Researcher: This site on Porphyromonas thioredoxin mixes charged and polar side chains with exposed backbone and a few greasy patches. How does a nanobody cover it without burying polar groups that find no partner?

The target sequence: MAFEFTDANFDEHLKSGKAMVVDLWAQWCGPCRMVSPMIDEFAKQYDAEQVLIGKMDVDANTEIPTRYGVISIPTILFIKDGEVVERKVGAQPKDKLKEAIDALISK

The starting nanobody: QVQLVESGGGLVQAGGSLRLSCAASGFTSSNLVVYWYRQAPGKEREWVAAIDTISGITRYADSVKGRFTISRDNAKNTVYLQMNSLKPEDTAVYYCNVVELPDDVDAYNYWGQGTQVTVSA

Co-folded model of the target and the binder:
């Protein structure tokens, strides 16, 4: 299933330089429920060695959302080599998310 | 050059109020997310409140909901934290953290030096 990012484990993966897709969400967020199943599906479809696809609960984690200025959710961060290369704010169509993931791993 | 100046701290009795200010200058973008953090002696820094200066969306820590209000004056590039019904456990150094979002991808973090808030029983 989708990886669980936390304030404690985020930097370990960030430092690896691996491509990362981080879905920032909360239980109270209705639109997040549209995105969450897509993230789970993509996590099954892509090799975790190629891209780490996961979620971060912003009610339980505050440091990483603060670092990236994320206050509106859902927000999806696309990260490669320790740097954000794209962010998408709000619910997104599945084909747009797939395009972004494919672009991220082709870099 | 980016500068952040917190002010408004002080000593207040329990039940009292204070208003903190975070004056920001030197930013090249108006797209800022402003956070208030606090750190009590012997404790880790914790976030308190946040505001998106464009959308006006706010968030609060559970410990301060209903007592604290974050607001902004974009003309003055200043964010305020109105603290009401203060308790001794609110005693801490309060820090302004500004995250500048100049484009779709980058986020730059800046921290102020802090202002002391002391709440006596």
């Amino acid at each position: 299933m989708a990886f669980e990012f936390t304030d404690a484990n985020f930097d370990e993966h960030l430092k690896s330089g691996k491509a990362m897709v981080v879905d920032l969400w909360a239980q109270w967020c209705g639109p997040c429920r549209m995105v969450s199943p897509m993230i789970d599906e993509f996590a099954k479809q892509y090799d975790a060695e190629q891209v780490l696809i996961g979620k971060m609960d912003v009610d339980a984690n505050t440091e990483i959302p603060t670092r990236y200025g994320v206050i509106s959710i859902p927000t999806i961060l696309f990260i490669k080599d320790g740097e954000v290369v794209e962010r998408k704010v709000g619910a997104q169509p599945k084909d747009k998310l797939k395009e972004a993931i494919d672009a991220l791993i082709s870099k | 050059q980016v500068q952040l100046v917190e002010s408004g701290g002080g000593l207040v009795q329990a039940g009292g109020s204070l208003r903190l200010s975070c004056a920001a200058s030197g930013f090249t973008s108006s797209n800022l997310v402003v956070y208030w953090y606090r750190q009590a002696p012997g404790k880790e820094r914790e976030w308190v409140a946040a505001i998106d200066t464009i959308s006006g969306i706010t968030r609060y820590a559970d410990s301060v909901k209903g007592r604290f209000t974050i607001s902004r004056d974009n003309a003055k590039n200043t964010v305020y934290l109105q603290m009401n019904s203060l308790k001794p456990e609110d005693t801490a150094v309060y820090y302004c953290n500004v995250v500048e979002l100049p484009d779709d991808v980058d986020a730059y973090n800046y921290w102020g030096q802090g202002t002391q808030v002391t709440v006596s029983a």

Modeller: It starts with CDR1 and framework residues against a target helix, CDR2 on the loop residue I71, and CDR3 reaching from the helix end to a strand. Numbering is sequential along each chain, not an antibody scheme. Every structure and binding effect here, however believable, is computed rather than measured.

Researcher: What does the replacement N109->L in CDR3 do?

Modeller: It scores far below the starting design. Asparagine lies against target R67 and hydrogen-bonds to its backbone. Leucine's side chain cannot make that bond, which may be why the variant has no dependable binding arrangement.

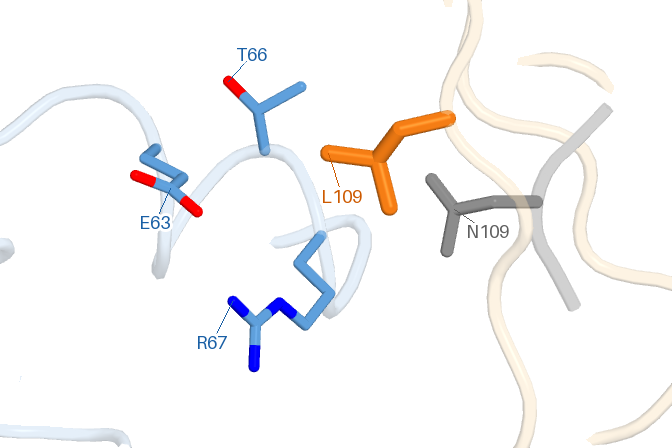
N109->L near target E63, T66 and R67, with the old side chain gray, the new one orange and target residues blue. These views use one predicted model apiece and draw its polar contacts as dashes; the discussion ignores those that don't recur across predictions.

Researcher: And D106->T, in the same loop?

Modeller: That is predicted to improve binding, and it becomes the running best. Neither residue keeps a lasting hold on the target, so contacts don't explain the gain. Removing a charge from this acidic loop might matter.

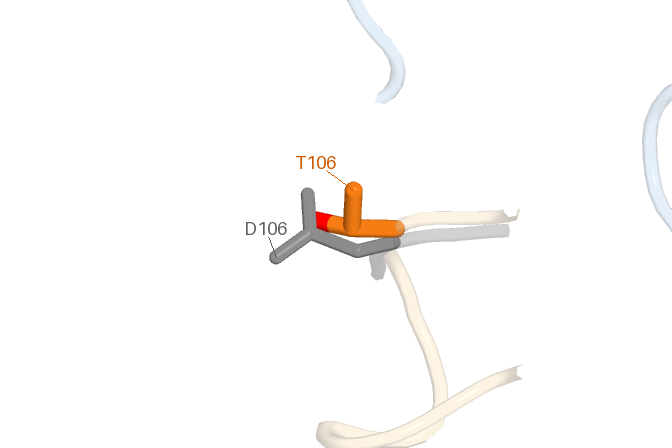
D106->T, with no target residue close enough to be drawn.

Researcher: With T106 in place, how about R59->V in CDR2?

Modeller: It is expected to hurt badly. The binder's arginine forms a salt bridge with target D59 and rests against I71. Valine has neither the charge nor the reach, a likely reason that no convincing complex emerges.

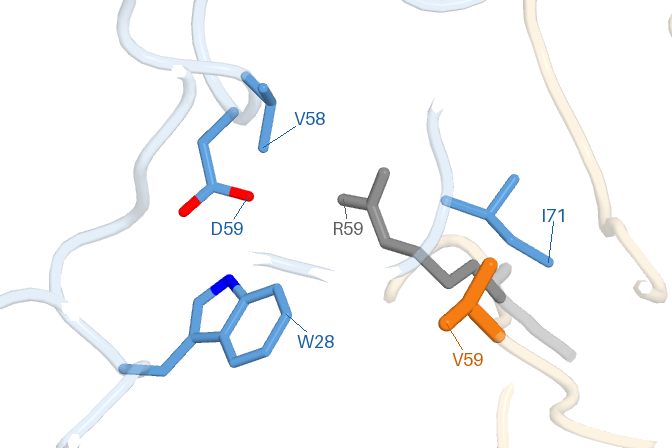
R59->V with target W28, V58, D59 and I71.

Researcher: What about N109->D?

Modeller: The variant scores far below the running best, and its placement is uncertain. Aspartate matches asparagine in size but, like leucine, has no side-chain hydrogen-bond donor. That suggests the amide's bond to the backbone of target R67 is what counts.

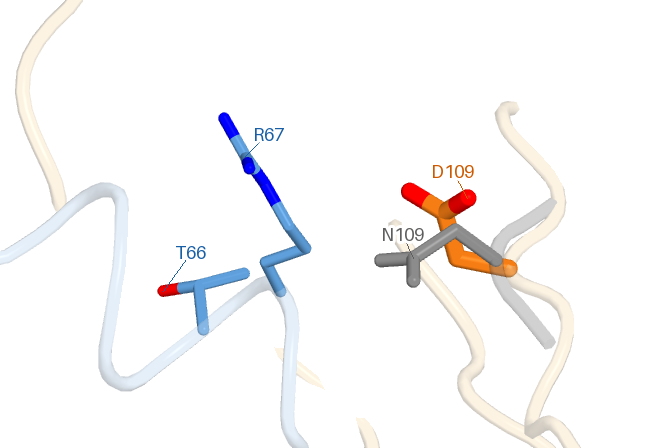
N109->D, laid onto the earlier design's pose, with target T66 and R67.

Researcher: How does N97->T, at the base of CDR3, fare?

Modeller: It scores level with the running best and is not kept. Both small polar residues only graze target T66, so the interface changes little.

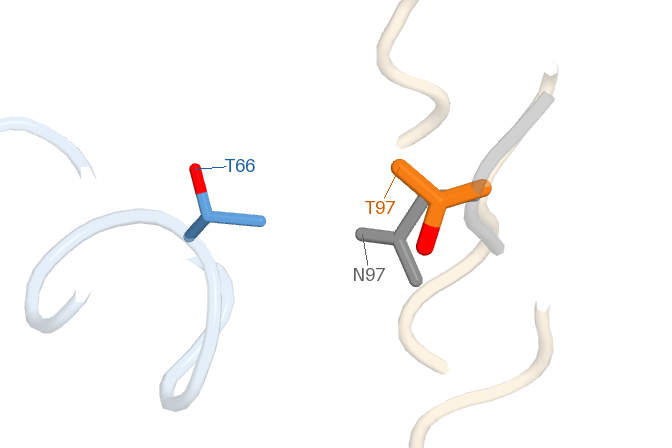
N97->T beside target T66.

Researcher: And Y35->Q in CDR1?

Modeller: Predicted binding is essentially unchanged, so tyrosine stays. It hydrogen-bonds to the backbone of target P65 and covers T66 and G69, whereas glutamine contacts T66 and bonds to its backbone.

Nearby, binder Y37 leaves T66, and binder W47 shifts from T62 to T66. Binder R59 trades its salt bridge for a bond to the I71 backbone. These exchanges seem to cancel.

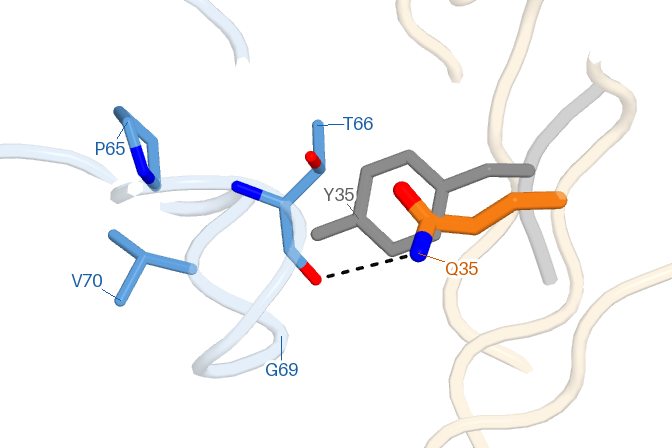
Y35->Q with target P65, T66, G69 and V70.

Researcher: What happens with L101->I in CDR3?

Modeller: No real change is expected, and leucine remains. It brushes target Y68, G69 and R87. Isoleucine sits more firmly against the latter two, but closer contact brings no evident benefit.

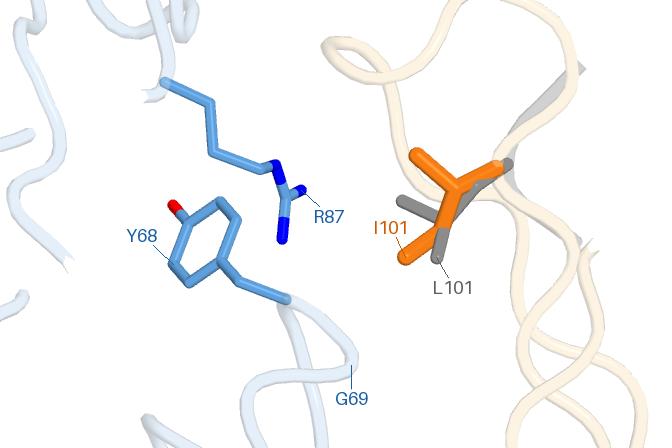
L101->I with target Y68, G69 and R87.

Researcher: What about Y35->T?

Modeller: A large improvement in binding is predicted, and this becomes the running best. Threonine keeps the contact with target T66, giving up G69 and the bond to P65. Meanwhile the framework engages target E63: binder Y37 presses against it and hydrogen-bonds to it, and binder R45 adds a salt bridge.

A short side chain may let this face settle against the helix in a way that tyrosine and the long glutamine do not.

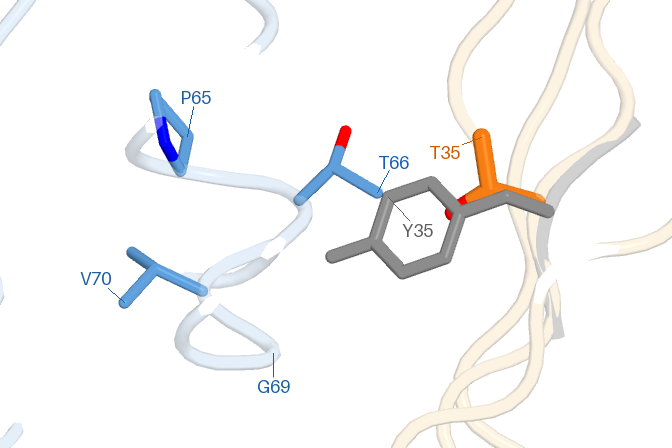
Y35->T with target P65, T66, G69 and V70.

Researcher: Building on T106 and T35, what does V99->I in CDR3 do?

Modeller: It is predicted to impair binding severely. Valine lies on target G69, and because glycine has no side chain, that means lying against backbone. Isoleucine yields no trustworthy complex, so even one extra carbon may be too much.

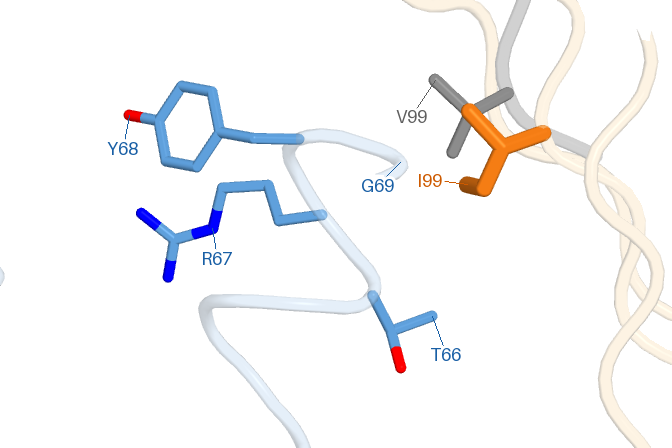
V99->I with target T66, R67, Y68 and G69.

Researcher: And D52->E in CDR2?

Modeller: This scores far below the running best. Aspartate sits against target I71, while glutamate hardly reaches it. Binder Y37 also loses E63, and binder V105 loses V84. The charge is the same, so the extra length is the likely problem.

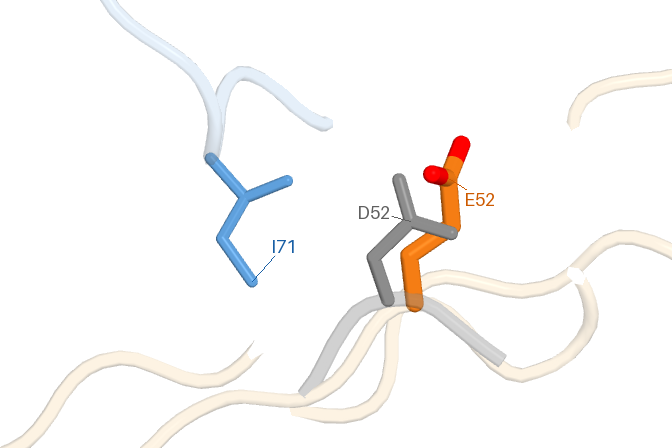
D52->E beside target I71.

Researcher: What about D52->T?

Modeller: It is expected to hurt greatly, and the variant finds no reliable position on the target. Threonine is short, but neutral and branched. Taken with glutamate, this suggests that the spot beside target I71 needs aspartate's shape and charge together.

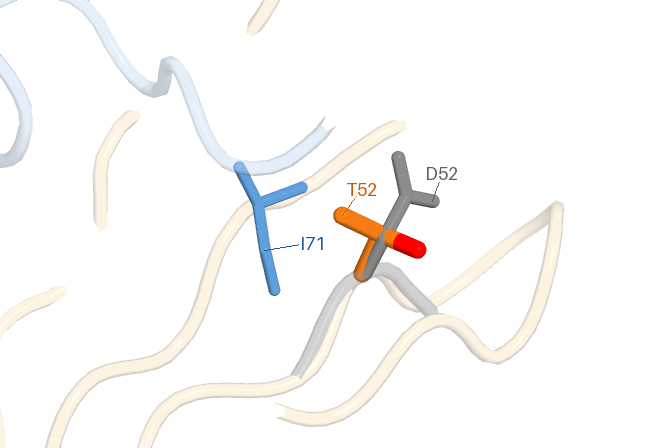
D52->T, laid onto the earlier design's pose, beside target I71.

Researcher: How does V33->Q in CDR1 compare?

Modeller: It scores far below the running best. This valine also rests on target G69, and with glutamine the binding arrangement becomes doubtful. A longer, polar side chain probably fits poorly so close to the backbone.

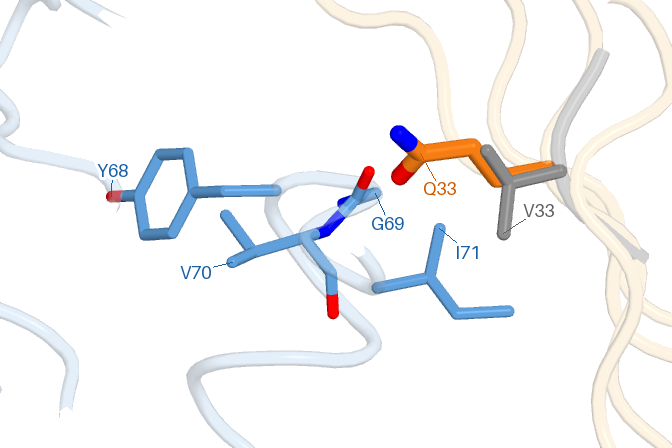
V33->Q, laid onto the earlier design's pose, with target Y68, G69, V70 and I71.

Researcher: And L101->F?

Modeller: The prediction is that it strongly impairs binding. Like isoleucine, phenylalanine leans on target G69 and R87 where leucine only brushes them. Here, though, the backbones of binder D104 and V105 lose their hydrogen bonds to R87, and binder Y37 loses its bond to E63. The bulky ring may push CDR3 out of place.

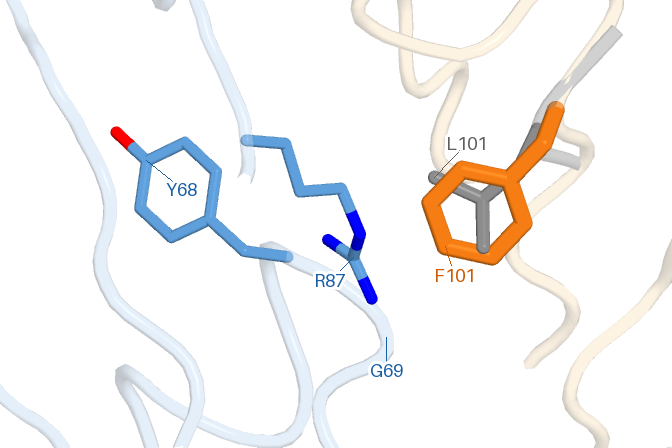
L101->F with target Y68, G69 and R87.

Researcher: What does N97->L do?

Modeller: It is expected to help, and it is carried forward with T106 and T35. In the threonine-35 background, asparagine rests against target T66, while leucine only skims it. Binder W47 gains a hydrogen bond to T66, and binder Y37 loses one to the T62 backbone.

The benefit therefore looks indirect. Leucine may support its neighbours better than a small polar residue, though threonine here was compared in a different background.

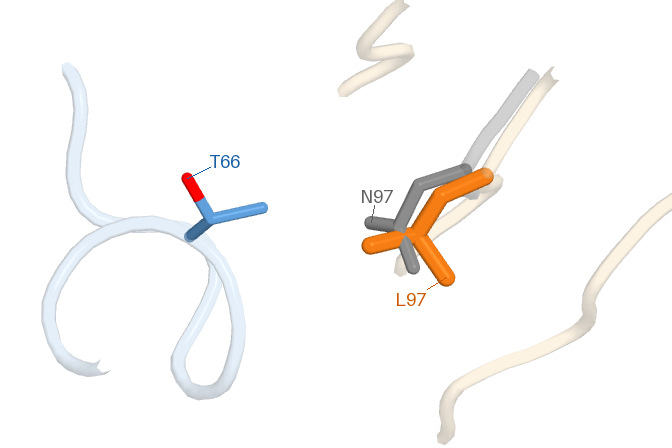
N97->L beside target T66.

Researcher: How does D52->E fare with L97 present?

Modeller: Again it scores far below the running best. This time glutamate keeps aspartate's contact with target I71, so the contacts don't account for the drop.

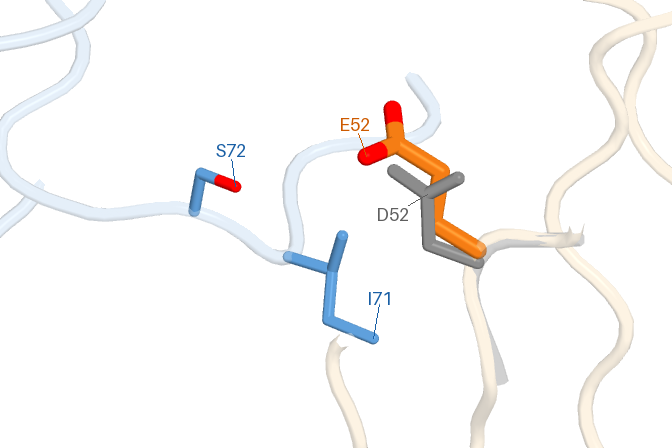
D52->E with target I71 and S72.

Researcher: And V105->I in CDR3?

Modeller: It is expected neither to help nor to hurt, so valine stays. Both residues lie along target V84 and V85 and keep the backbone hydrogen bond to R87. Isoleucine loses the contact with E86, apparently at little cost.

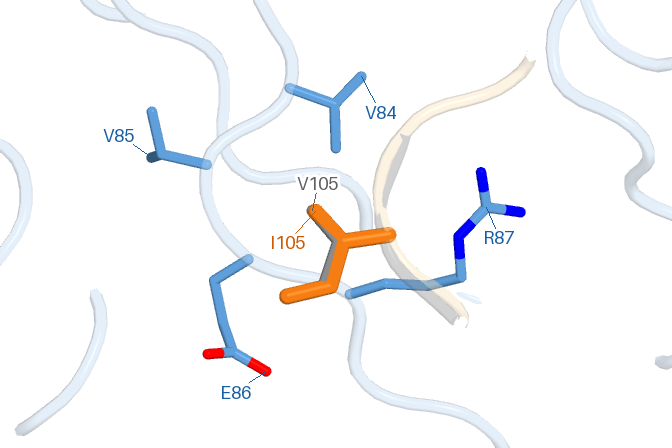
V105->I with target V84, V85, E86 and R87.

Researcher: What about I57->V in CDR2?

Modeller: The variant scores about even with the running best and is not adopted. Valine still covers target I71, and binder A50 now touches it too, perhaps making up for the missing carbon.

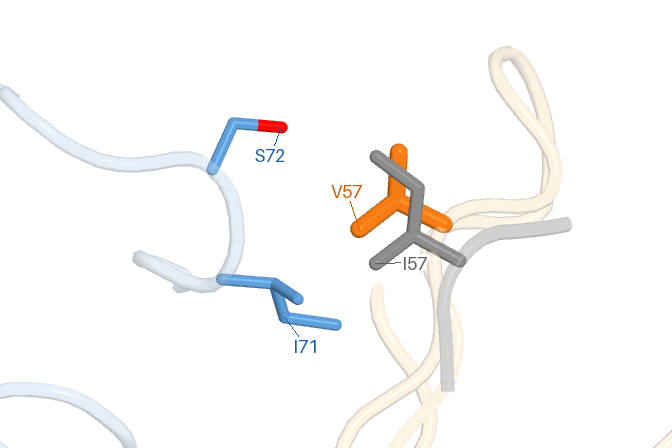
I57->V with target I71 and S72.

Researcher: Which design is best overall?

Modeller: The one carrying Y35->T/N97->L/D106->T. It scores far above the start, and its interface is modelled with confidence.

Its sequence: QVQLVESGGGLVQAGGSLRLSCAASGFTSSNLVVTWYRQAPGKEREWVAAIDTISGITRYADSVKGRFTISRDNAKNTVYLQMNSLKPEDTAVYYCLVVELPDDVTAYNYWGQGTQVTVSA

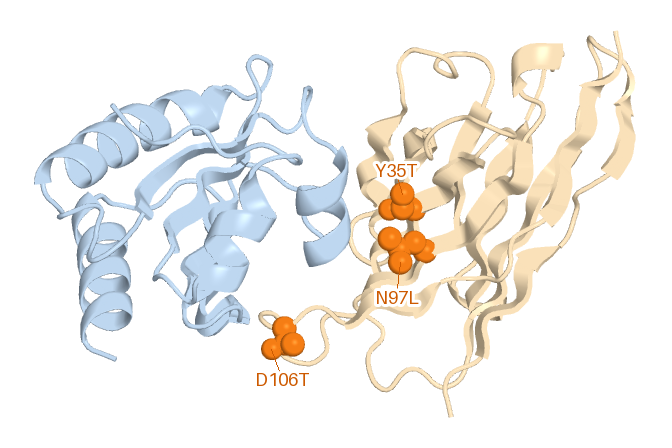
The whole final complex, target pale blue and binder pale orange, with side chains that differ from the start as orange spheres.

Researcher: So what does this target want from a binder?

Modeller: The predictions favor compact valines at binder positions 33 and 99 over target G69, and an asparagine at 109 bonding to the R67 backbone. Around target I71, they favor aspartate at 52, arginine at 59, which also reaches W28, and isoleucine or valine at 57.

Against the target helix, they favor a short threonine at 35, with Y37 and W47 on T66 and leucine at 97 close by. Along the target strand, they favor valine or isoleucine at 105, intact backbone bonds from 104 and 105 to R87, and threonine over aspartate at 106.

They argue against longer side chains over G69, an aromatic ring at 101, glutamate or threonine at 52, and giving up the arginine at 59 or the amide at 109.